Engineer: The target is a DUF4314 domain-containing protein from Bacillota, and the site is an acid-rich surface of loops and strands. The binder is an antibody Fv.

Target sequence: MNLNIERIKEKYPVGTRIKLKYMDDDYAVPSGTCGAVDFVDDEGQIHMLWDNGRTLALIDGLDDFEIIDIEKGIKI

Starting design: VH: EVTLKESGPALVKPTQTLTLTCTFSGFPFSAPRVMIGWIRQPPGKALEWLANIYSGGAKTYNPSLKNRLTISKDTSKNQVVLTMTNMDPVDTATYYCARIVSELIDVWGQGTMVTVSS VL: DIQMTQSPSSLSASVGDRVTITCLASEDIDNLLAWYQQKPGKAPKLLIYAADKLESGVPSRFSGSGSGTDYTLTISSLQPEDFATYYCQQWFKYPFTFGGGTKVEIK

This is the structural model for those sequences.
Amino acid sequence: MNLNIERIKEKYPVGTRIKLKYMDDDYAVPSGTCGAVDFVDDEGQIHMLWDNGRTLALIDGLDDFEIIDIEKGIKI
Amino acid sequence: EVTLKESGPALVKPTQTLTLTCTFSGFPFSAPRVMIGWIRQPPGKALEWLANIYSGGAKTYNPSLKNRLTISKDTSKNQVVLTMTNMDPVDTATYYCARIVSELIDVWGQGTMVTVSS
Amino acid sequence: DIQMTQSPSSLSASVGDRVTITCLASEDIDNLLAWYQQKPGKAPKLLIYAADKLESGVPSRFSGSGSGTDYTLTISSLQPEDFATYYCQQWFKYPFTFGGGTKVEIK
């Protein structure tokens, strides 16, 4: 397994909230769409459950997106 | 040139398991957002999407058939395999494999006719 | 699941006629609609993707239009080689679903 892929899997665990800024794809999910990471595959593609129902995968280093942290460690 | 070719039995008896192989060439399966998928078409009827697989192993199944379908890959052979259990005469169809790029089906194989009968 | 309702189910037309085929999605599919041509005994062939974009090598007499739930394939001047069945397909969300098809026959 590529160490770079292992780093991607560590950075984007299941449930990580993502906001898309730009997807380099002719069929892109709209910019500004949010979603959650479903999983990262063995080739480093980040499979998504987008809030609009799309599932198109993200490519770290190609697409422009940011992690949005909903939980800040604030206890209930 | 992108090619996809389906192989498997032409005749299957009810309750048997169907195994179909897609052999493809002319594109990198590991390219971003590339999948191989399966679609079927009963004679004279509409097309039905069955399953997709990425080279990294991610899979999606038609929920109406999920309990009967298994899709797998052998990237060293440029092959994707579909297995469908408990075949019934209503499953008689032409089965196509296809290249899917960013969820668009853009290239189809020629298809293989599978008849399910006693 | 998104149901795709295609009409008409069949039509007859003469060479040179303008042919219009419609596809209605049960919910907004954000222009993620493809049109396929299938000739008897052959695999489907992609004509139009993303509702209105022409696939490479497809004649310019084919065009797509529509948005939201309502989509249209137009053949501006029907040719003898256009005798086929046409399918729409949404690829907005799983499961990906197809219309029932429109069989175009030459008079």

How do they meet?

Analyst: Binder residues carry H: or L: for the heavy or light chain, target residues have no prefix, and numbering is sequential along each chain. CDR-H1 reaches D25, I59 and D63, while CDR-H2 meets F39, E43 and H47. CDR-H3 and the light chain share Y27 and R54. All structures and binding changes here are computed, not measured. Each mutant is made from, and compared with, the best design so far, which we call the template.

Engineer: How does H:S55G look for binding?

Analyst: Unremarkable, with predicted binding about unchanged. This CDR-H2 serine hydrogen-bonds to E43, which glycine only grazes, so the bond seems dispensable. The template keeps serine.

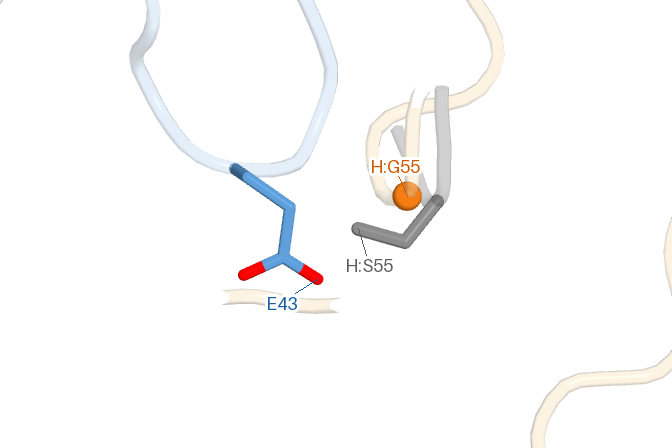
H:S55G beside E43, with the old side chain gray, the new one orange and target residues blue. Throughout, dashed lines are the polar contacts of just the one model drawn; the discussion ignores those that don't recur across predictions.

Engineer: Does H:Y54I bind better or worse than the template?

Analyst: Worse; predicted binding drops. The CDR-H2 tyrosine rests against H47, whereas isoleucine cannot be placed reliably. A short, branched side chain may be a poor substitute for a flat ring against histidine.

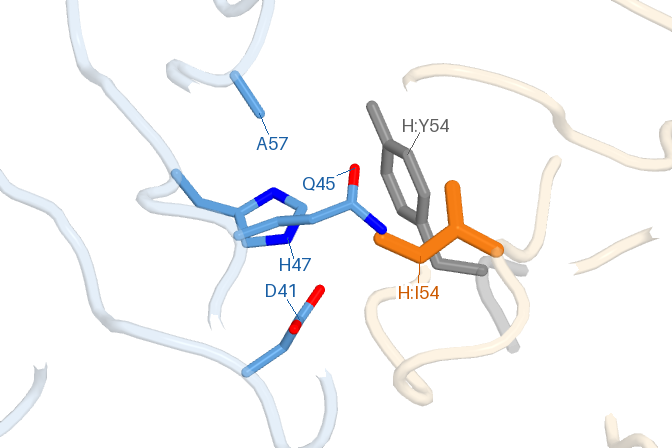
H:Y54I with target residues D41, Q45, H47 and A57.

Engineer: Is binding enhanced by H:G56R?

Analyst: No, it is predicted to be greatly diminished. Glycine skims D41, D42 and E43, an acidic patch that might seem to invite arginine. The mutant's geometry is uncertain, but this part of CDR-H2 may need glycine's small size or backbone freedom.

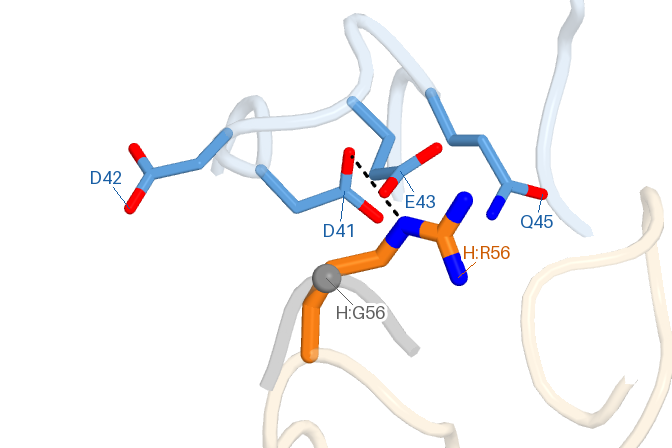
H:G56R with target residues D41, D42, E43 and Q45.

Engineer: Does H:R33K represent an improvement?

Analyst: No, a predicted regression. This CDR-H1 arginine forms salt bridges with D25 and D63, hydrogen-bonds to the backbone of D24 and A57, and lies against M23 and L56. Lysine has no dependable placement. It keeps the charge, so arginine's broad, hydrogen-bonding guanidinium group is probably what matters.

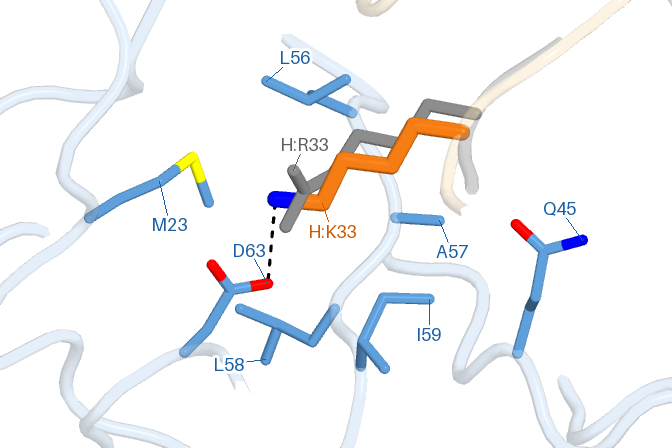
H:R33K with target residues including M23, L56, A57 and D63.

Engineer: Does H:Y54W favour or disfavour binding?

Analyst: It does neither in the prediction. Tryptophan retains the packing on H47 and also reaches Q45. Set beside isoleucine, this suggests that an aromatic ring is useful but a larger one adds little. Tyrosine stays.

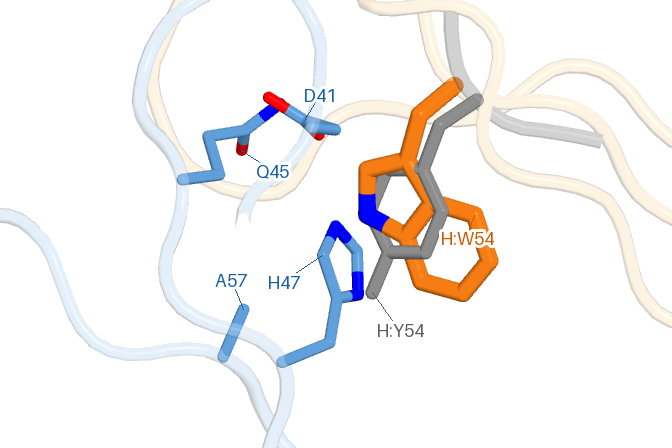
H:Y54W with target residues D41, Q45, H47 and A57.

Engineer: How does H:M35E look?

Analyst: Promising: predicted binding improves, and this mutant becomes the template. Neither methionine nor glutamate at this CDR-H1 position keeps a steady contact with the target, though H:Y54 now leans on Q45. The effect may be indirect, and the contacts do not establish its cause.

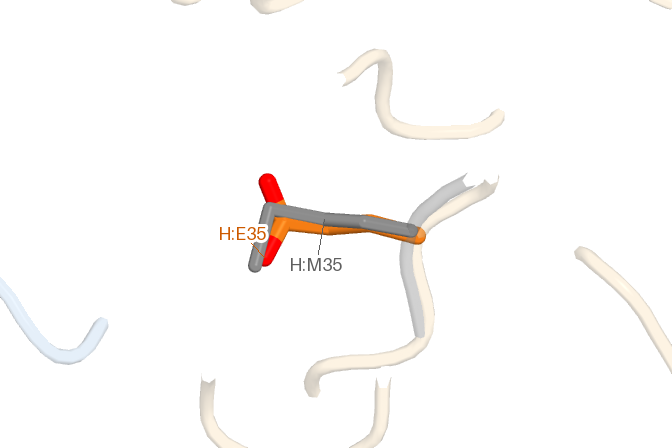
H:M35E, with no target residue close enough to be drawn.

Engineer: If I order L:F92E, should I expect better or worse binding?

Analyst: Worse; binding is expected to drop. The CDR-L3 phenylalanine lies against R54, which glutamate scarcely reaches. Despite the opposite charges, no salt bridge appears in exchange for the lost packing.

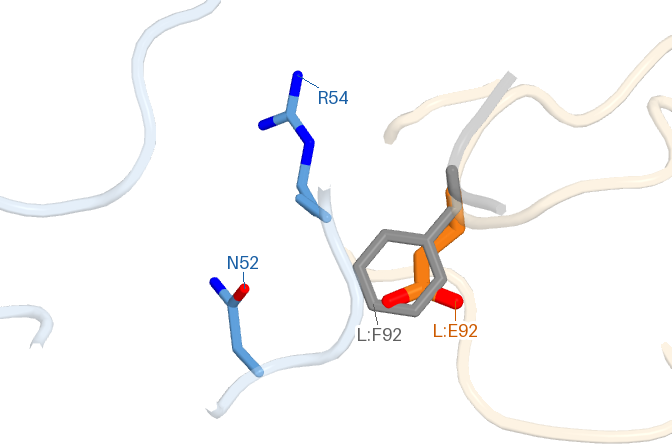
L:F92E with target residues N52 and R54.

Engineer: Does H:Y54E enhance binding?

Analyst: No, modelled binding is sharply diminished. The ring's packing on Q45 and H47 gives way to a hydrogen bond with Q45, and H:R33 gains contact with I59. The new carboxylate also sits near D41, so repulsion probably compounds the loss of the ring.

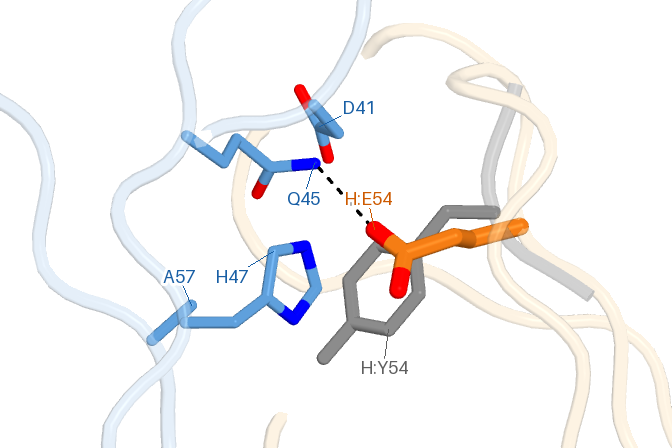
H:Y54E with target residues D41, Q45, H47 and A57.

Engineer: Is L:L32Q an improvement?

Analyst: No, a computed regression. Like the CDR-L1 leucine, glutamine lies against R54, and it adds a hydrogen bond there. H:R33 gains packing on A57 and H:E103 bonds to the L56 backbone, but H:G56 loses a backbone hydrogen bond with D42. That loss, or the cost of burying a polar amide, may outweigh the gains.

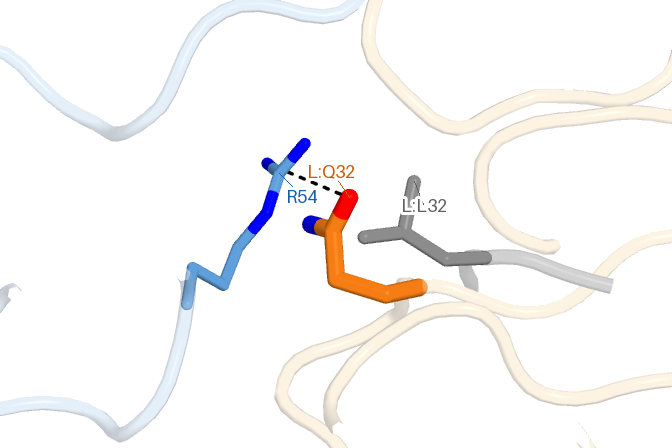
L:L32Q beside target residue R54.

Engineer: Comment on whether H:S102Y favours binding.

Analyst: It is predicted to disfavour binding. The CDR-H3 serine hydrogen-bonds to D25 and touches Y27. Tyrosine presses against D25, Y27 and L56 without that bond, and H:R33 loses its salt bridge to D25. New packing of H:R33 on A57 and L:K53 on D26 apparently does not compensate.

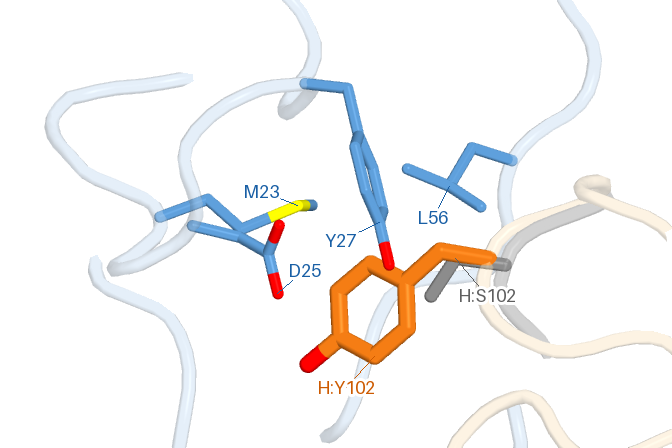
H:S102Y with target residues M23, D25, Y27 and L56.

Engineer: What is the outlook for H:G57N?

Analyst: Promising: modelled binding improves, so the replacement joins H:M35E in the template. This CDR-H2 glycine has no lasting target contact, and asparagine only brushes D42. So faint a contact does not explain the gain.

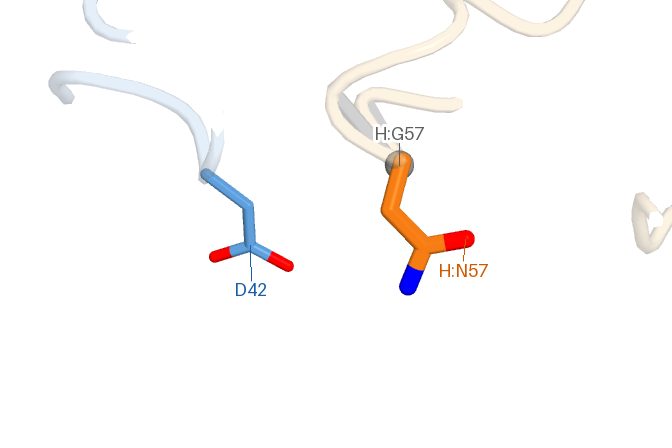
H:G57N beside target residue D42.

Engineer: Would H:N57K bind better or worse than that template?

Analyst: Worse; computed binding drops. Lysine brushes D42 just as asparagine does, and H:K73 gains a salt bridge with E43. These contacts leave the decline unexplained.

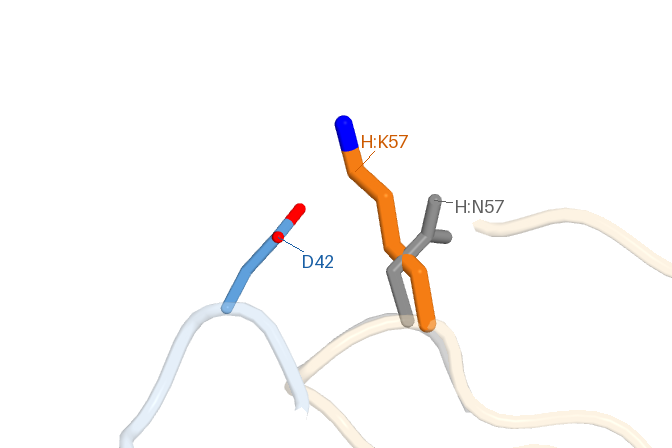
H:N57K beside target residue D42.

Engineer: Is binding enhanced by H:S102R?

Analyst: No, it is essentially unaltered in the prediction, so serine stays. Arginine packs against D25, giving up serine's hydrogen bond there and its contact with Y27. H:R33 loses its packing and salt bridge with D25, and H:L104 leaves Y27. In return, L:L32 meets Y27 and the L:F92 backbone bonds to R54, which may balance the losses. Since tyrosine breaks the same salt bridge, that break alone is unlikely to explain its poorer result.

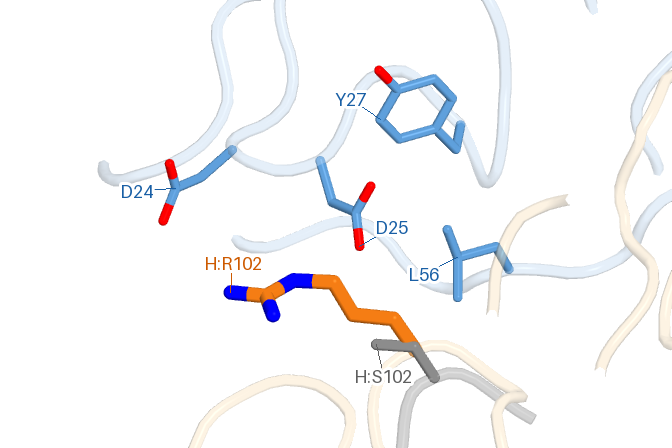
H:S102R with target residues D24, D25, Y27 and L56.

Engineer: Does H:N57R improve on the template?

Analyst: No, it is a predicted regression. Contact with D42 remains marginal, and the H:K73 salt bridge to E43 appears again. Lysine and arginine both trail asparagine, suggesting that a long, positive side chain suits this loop position poorly, though the contacts do not show why.

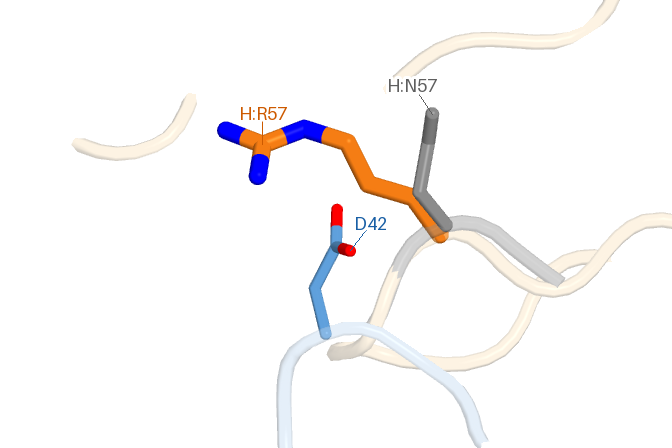
H:N57R beside target residue D42.

Engineer: Does L:F92Q favour or disfavour binding?

Analyst: Neither, as modelled, and phenylalanine stays. Glutamine trades the packing on R54 for glancing contact with N52, G53 and R54. The ring therefore seems dispensable, and glutamate's earlier penalty more likely comes from its charge.

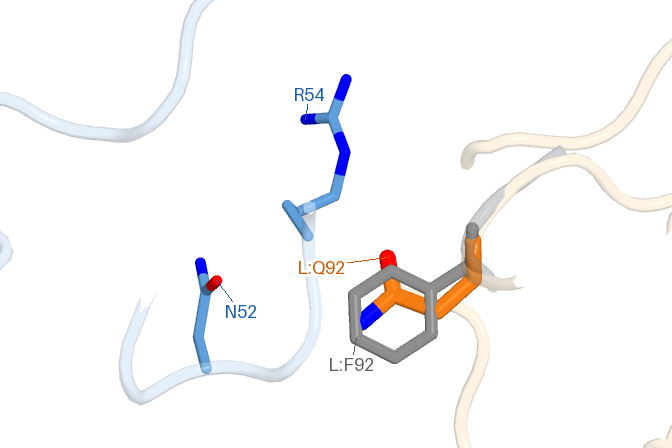
L:F92Q with target residues N52 and R54.

Engineer: How does L:W91N look for binding?

Analyst: Very promising: predicted binding improves greatly, and this mutant becomes the template. The CDR-L3 tryptophan rests on Y27; asparagine keeps that contact and adds a hydrogen bond to it. The L:A50 backbone also bonds to Y27, L:L32 closes against it, and L:Y49 meets D26, while H:R33 loses its packing on D25. Removing the bulky indole plausibly lets the light chain settle around Y27 and satisfy its polar groups.

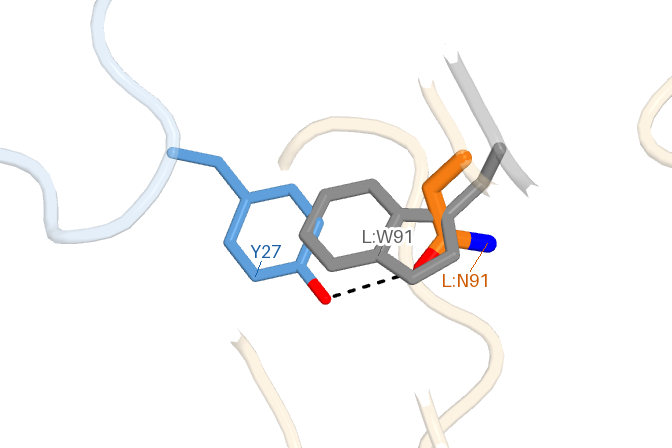
L:W91N beside target residue Y27.

Engineer: Which design comes out best overall?

Analyst: The one carrying H:M35E, H:G57N and L:W91N. It is predicted to bind far better than the starting design, with a confidently modelled interface.

Final design: VH: EVTLKESGPALVKPTQTLTLTCTFSGFPFSAPRVEIGWIRQPPGKALEWLANIYSGNAKTYNPSLKNRLTISKDTSKNQVVLTMTNMDPVDTATYYCARIVSELIDVWGQGTMVTVSS VL: DIQMTQSPSSLSASVGDRVTITCLASEDIDNLLAWYQQKPGKAPKLLIYAADKLESGVPSRFSGSGSGTDYTLTISSLQPEDFATYYCQQNFKYPFTFGGGTKVEIK

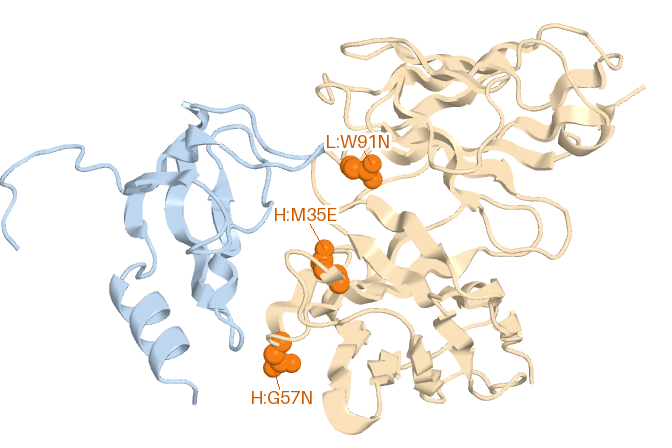
The whole final complex, with the target pale blue, the binder pale orange and side chains that differ from the start as orange spheres.

Engineer: What does this target want from a binder?

Analyst: The predictions favour surrounding Y27 with both packing and hydrogen bonds: a small amide at L:91, supported by L:L32, L:Y49, L:A50 and H:L104. They favour arginine at H:33 to bridge D25 and D63, an aromatic ring at H:54 against Q45 and H47, and glycine at H:56, whose backbone bonds to D42. R54 pairs with H:E103, which no mutant tests, and lies against L:32, where leucine beats glutamine. Glutamate at H:35 and asparagine at H:57 are also favoured, although they have little or no target contact.

There is some latitude: serine or glycine at H:55, serine or arginine at H:102, and phenylalanine or glutamine at L:92. The predictions weigh most heavily against glutamate at H:54 and arginine at H:56. They also discourage lysine at H:33, isoleucine at H:54, long positive side chains at H:57, tyrosine at H:102 and glutamate at L:92. Acidic as the site is, no replacement that introduces a positive side chain improves predicted binding, so local fit appears to be a better guide than overall charge.